The target is an antibiotic biosynthesis monooxygenase from Luteimonas, represented by this sequence: MPTSHADARYGLTGTMRATPGNRDAVVALLLRDVAELKPAGCHLYVVGLDPEDADLIRVTEVWDSRQAHRDSLQLPSVRAAIAEAMPMLTGEFTRTEFSAVGGLGLPE

The starting binder is a nanobody, numbered sequentially along its chain, with this sequence: QVQLQESGGGLVQAGGSLRLSCAASGNFSDDDFFGWYRQAPGKEREFVAGILVDFEFYADSVKGRFTISRDNAKNTVYLQMNSLKPEDTAVYYCAAYNEDSTGYYWGQGTQVTVSS

The site combines a helical face of the target (R66, R70, L73, Q74, R79, I82, A83, M86), a loop (P87 and L89 to E92) and a strand (F93 to R95, and E97). At the outset, the binder's F33, F47, F55 and F57 cover the surface around A83 and M86, while its D31, D54 and E99 form salt bridges with the helical arginines. Its Y37 and W106 rest on the loop, and CDR3 runs beside the strand. Every structure and effect described here is a computational prediction, untested by experiment. Swaps always refer to the binder.

The first variant combines F33S, L52D and G103M, and it underperforms the starting design in silico by a wide margin. Previously, F33 lay against the target's M86, L52 grazed L73 and I82, and G103 brushed the strand. The variant cannot be placed reliably on the target. Polar side chains facing a hydrophobic patch are a plausible cause, although the swaps cannot be judged separately.

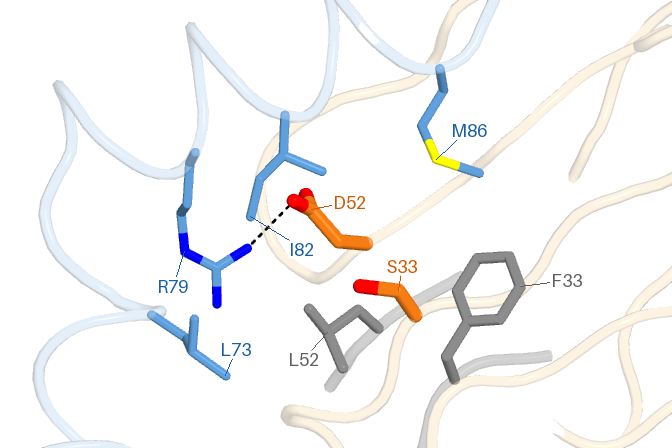
L52D and F33S near target L73, R79, I82 and M86, with old side chains in gray, new ones in orange and target residues in blue. Here and below, any dashes link polar atoms that lie close in one sampled model; the description keeps to bonds found in a majority of the models.

With D54E, F55M and S101V, the design is disfavored by the calculation. The longer E54 fails to keep the salt bridge to the target's R79, M55 trades A83 for L73 and I82, and V101 gives up a faint contact with R95. The binder's D31, F33 and Y37 find new contacts along the strand and loop, apparently without making up the loss.

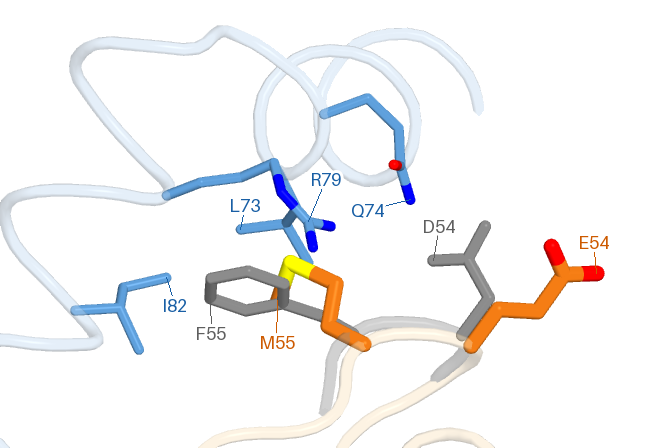
F55M and D54E near target L73, Q74, R79 and I82, with the old binder superposed on the new pose.

The pair V53L and Y97F outperforms the starting design in silico. In CDR2, leucine reaches far enough to rest against the target's Q74, which valine only skimmed. In CDR3, F97 loses the tyrosine's hydrogen bond to R95 but still lies against it, and the binder's E99 gains a salt bridge to that arginine. Closer packing may explain the gain, though neither swap is isolated. Both are carried forward in the current lead.

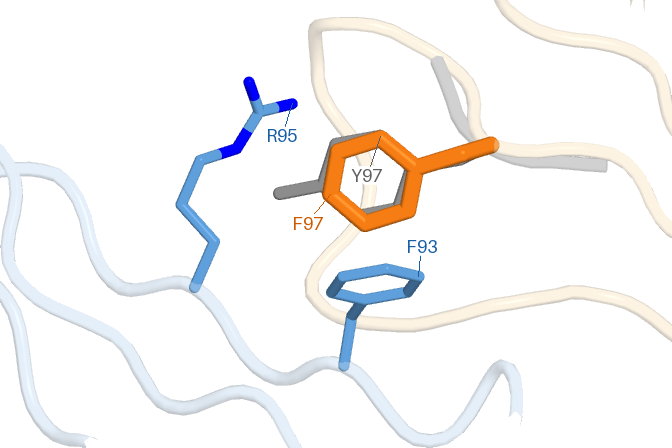
Y97F beside target F93 and R95.

Adding F55L and E99F gives a variant that the calculation strongly disfavors. L55 keeps the target's R79 but loses A83, while F99 abandons the salt bridge to R95 and settles on L73 and I82. The pose shifts, separating the binder's Y37 from G91 and its F97 from R95. The new ring may draw CDR3 toward the helices at the expense of the loop and strand.

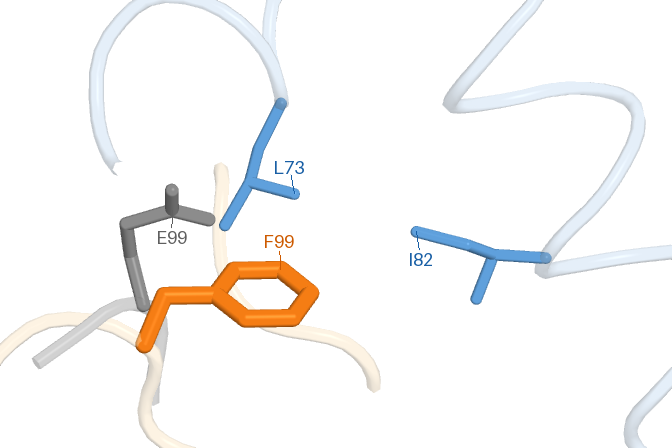
E99F near target L73 and I82, with the old binder superposed on the new pose.

D31E, F57T and D100Y together underperform the current lead in silico. E31 preserves the salt bridge to the target's R70 but no longer packs against it. The small T57 hydrogen-bonds to the backbone of A83 yet loses I82, and Y100 forfeits the salt bridge to R66. The binder's E99 also parts from R95, so losses in both packing and charge pairing could contribute.

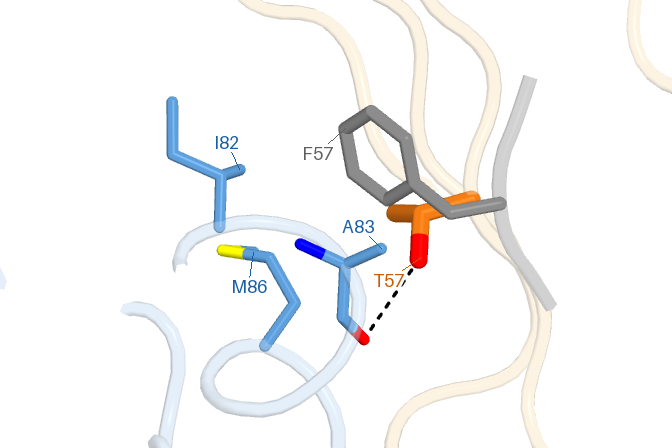
F57T beside target I82, A83 and M86.

A variant carrying L53E and F57Y is heavily disfavored by the calculation. E53 only grazes the target's R70 and Q74, whereas leucine sat firmly against Q74. Y57 covers I82, A83 and M86 just as phenylalanine did. The salt bridges from the binder's D54 and E99 to R79 and R95 also disappear.

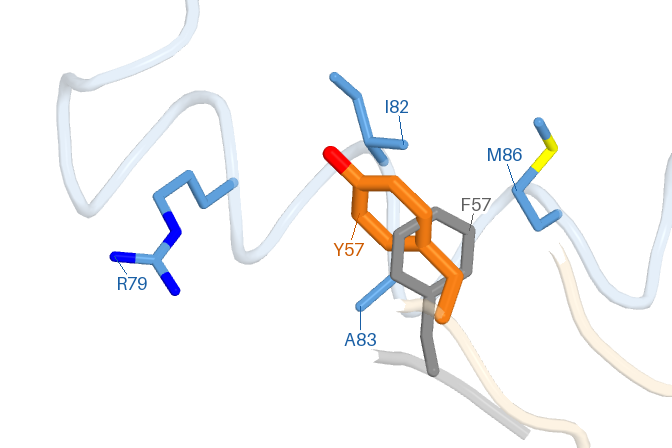
F57Y among target R79, I82, A83 and M86.

Next come L53T, F55D and G103Y, which greatly underperform the current lead in silico. T53 exchanges packing against the target's Q74 for a hydrogen bond to R79. D55 loses A83 and forms a salt bridge with R79, but its neighbor D54 loses its own. Y103 is no more engaged with F93 than glycine was. Polar bonds to R79 seem a poor exchange for the nonpolar contacts surrendered.

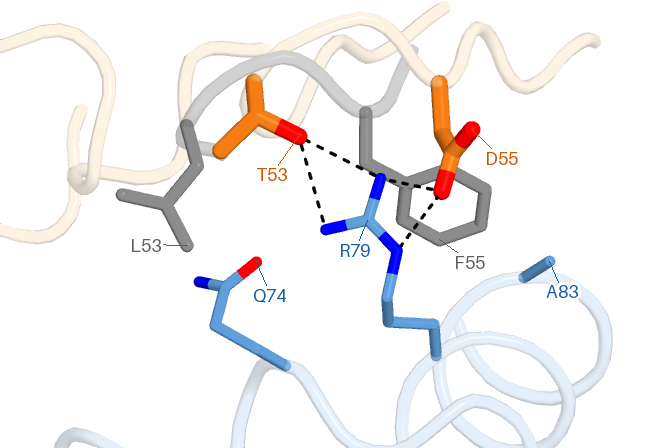
F55D and L53T near target Q74, R79 and A83.

On its own, F57Y is favored by the calculation and joins the current lead. The ring keeps the target's I82 and A83 and trades M86 for R79, where a hydroxyl may suit the more polar surroundings. Elsewhere, the binder's D30 pairs with R70, F55 moves from A83 to Q74, and F97 reaches F93. The D54 and E99 salt bridges are lost here too, so they appear dispensable. The comparison also identifies L53E as the damaging swap in the earlier pair.

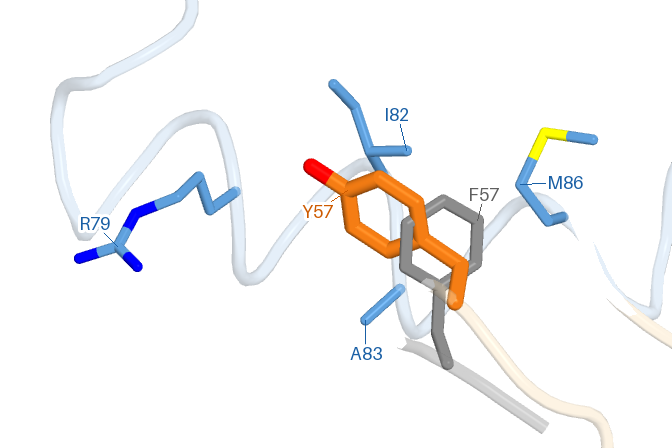
F57Y with target R79, I82, A83 and M86.

The combination of F55N, E99A and Y104N outperforms the current lead in silico, and all three are retained. N55 stays against the target's R79 and hydrogen-bonds to Q74. A99 removes a charge that had no lasting partner by this stage and lay near the target's acidic E97. Where Y104 rested on G91 and F93, N104 hydrogen-bonds to the backbone of both and leans on E92. Small amides seem suited to these polar groups, but no swap can be credited alone.

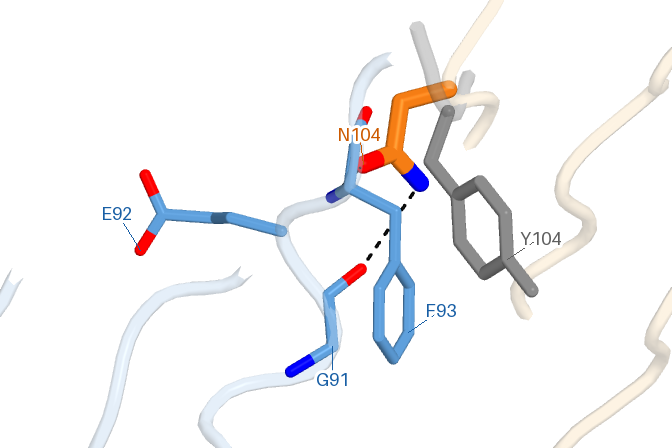
Y104N beside target G91, E92 and F93.

T102S makes no appreciable difference in silico. Threonine had no persistent contact in the current lead, whereas serine touches the target's R95 and hydrogen-bonds to its backbone. The added bond brings no evident benefit, and T102 stays.

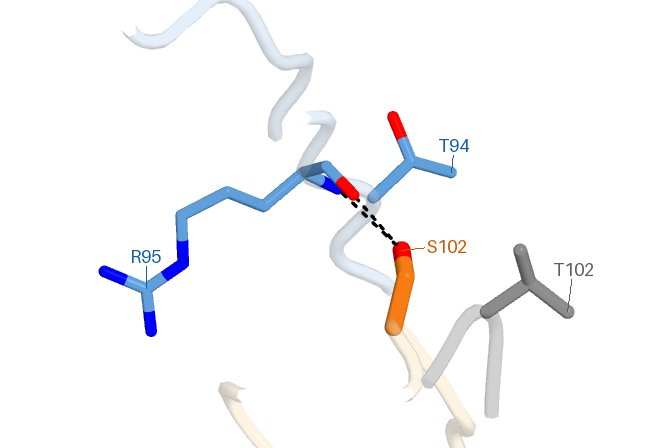
T102S near target T94 and R95.

The single swap Y57E is strongly disfavored by the calculation. Glutamate keeps the target's A83 but loses I82, and a new hydrogen bond from the binder's N55 to R79 does not compensate. The likely cost is replacing a ring with a charge over nonpolar helix surface.

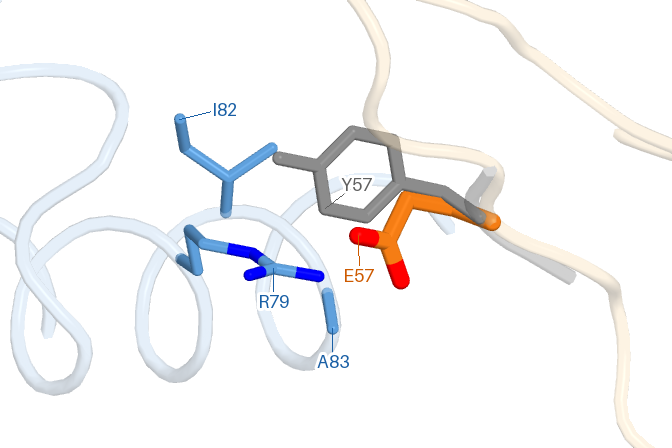
Y57E near target R79, I82 and A83.

For F33L, the calculation shows no real preference. Leucine maintains the contact with the target's M86 and also reaches F93, suggesting that this position can do without an aromatic ring if it remains hydrophobic. The current lead keeps F33.

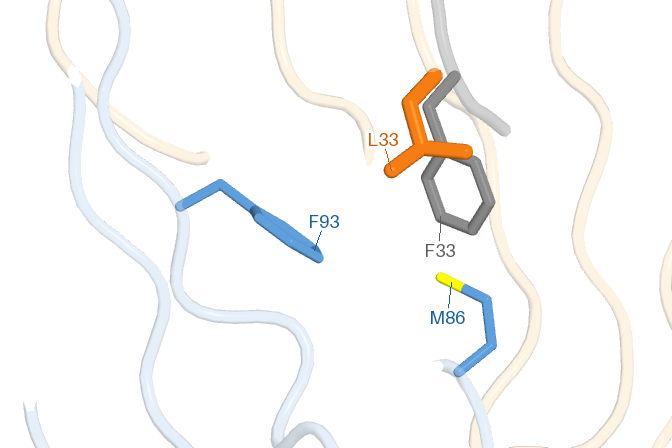
F33L beside target M86 and F93.

Together, L53G and S101R underperform markedly in silico. In the current lead, L53 lies against the target's R70 and L73 and makes a backbone hydrogen bond to Q74. Glycine loses all of this, and the salt bridge from the binder's D30 to R70 goes too. R101 only brushes R95, as serine did. The missing leucine is the likelier cause, though an added positive charge near R95 may also count.

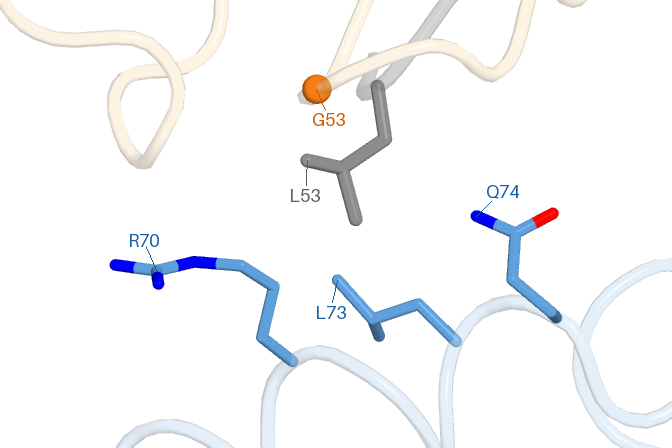
L53G near target R70, L73 and Q74.

The variant with F33M, N55Y and Y57W is disfavored by the calculation to a large degree. Each new residue keeps its predecessor's partners on the target: M86 for M33, Q74 and R79 for Y55, and I82 and A83 for W57. These local contacts do not explain the result. However, the binder's F97 loses T94 and R95, so a bulkier CDR2 may disturb the fit at the strand.

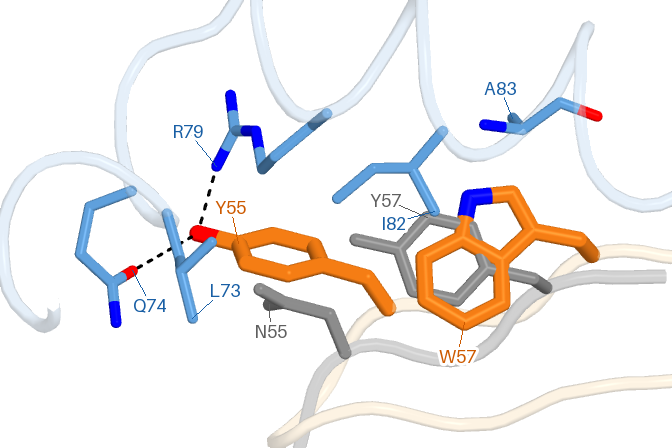
Y57W and N55Y near target L73, Q74, R79, I82 and A83.

With L52I and N55Q, the design underperforms the current lead in silico. I52 skims the target's L73 much as leucine did, while the longer Q55 moves its hydrogen bond from Q74 to R79. Losing the link to Q74 may matter, although an effect of isoleucine's branching on CDR2 cannot be excluded.

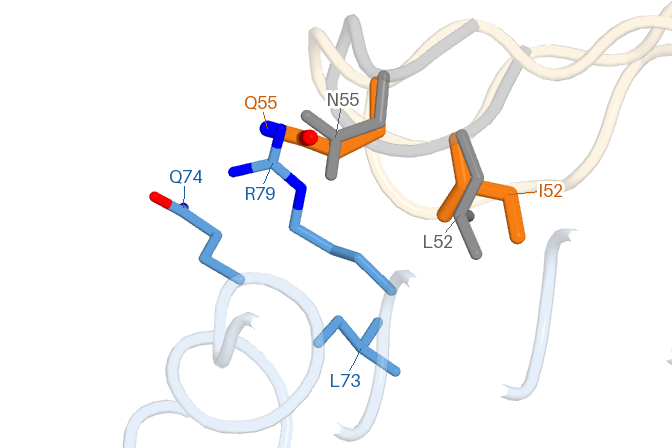
N55Q and L52I near target L73, Q74 and R79.

N98E is neither favored nor disfavored by the calculation. Neither residue holds a lasting contact with the target, which probably explains the tolerance. The binder's A99 gains a backbone hydrogen bond to R95, but the swap is not kept.

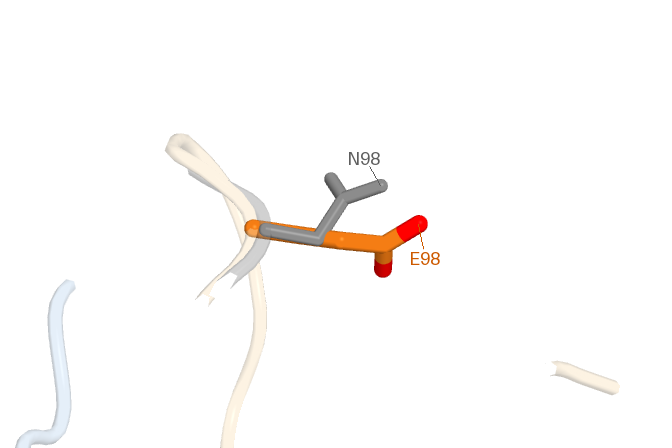
N98E, with no target residue close enough to be drawn.

S101D performs on a par with the current lead in silico. Aspartate loses serine's faint contact with the target's R95 and forms no salt bridge, while the binder's T102 moves against that arginine. The charge appears to go unused, and S101 stays.

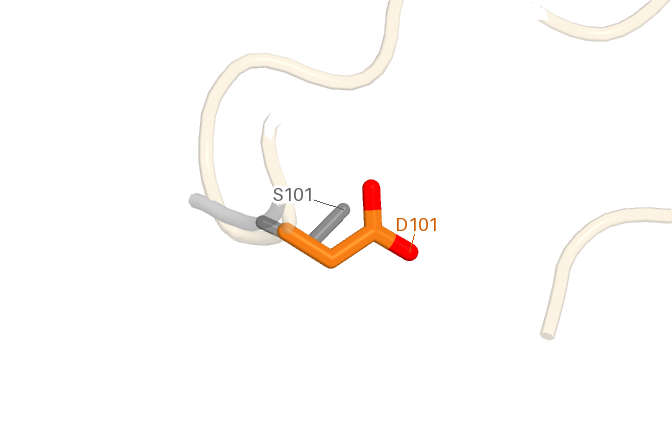
S101D, with no target residue near enough to be shown.

The best design overall carries V53L, F55N, F57Y, Y97F, E99A and Y104N. It far outperforms the starting design in silico and has a confidently predicted interface. Its sequence is: QVQLQESGGGLVQAGGSLRLSCAASGNFSDDDFFGWYRQAPGKEREFVAGILLDNEYYADSVKGRFTISRDNAKNTVYLQMNSLKPEDTAVYYCAAFNADSTGNYWGQGTQVTVSS

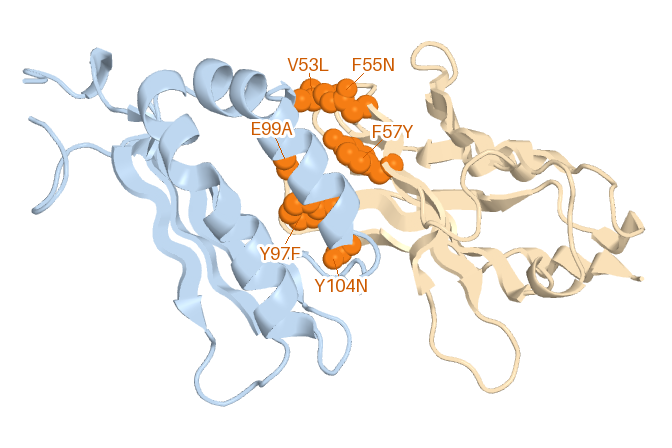
The final complex, with the target in pale blue, the binder in pale orange and the side chains that differ from the start as orange spheres.

For this target, the predictions favor a binder that covers the helical face with nonpolar side chains of the right size. The clearest preferences are leucine at binder position 53, against R70, L73 and Q74, and tyrosine at 57, over I82 and A83. Phenylalanine or leucine at 33 serves M86, supported by the framework's F47. Acidic residues at 30, 31 and 100 pair with the target's R70 and R66, while the binder's F97 lies along the strand and Y37 and W106 hold the loop. Asparagines at 55 and 104, which bond to Q74 and to the backbone of G91 and F93, are favored as a group with alanine at 99.

The predictions argue against glutamate at 53 or 57, even with arginines nearby. On the weaker evidence of combined swaps, they also discourage shrinking residue 53, making 33 and 52 polar, enlarging 55 and 57 together, or placing a ring at 99. Positions 98, 101 and 102 tolerate the small or acidic residues tried singly but gain nothing from them, and an extra hydrogen bond or salt bridge is not by itself a sign of stronger predicted binding.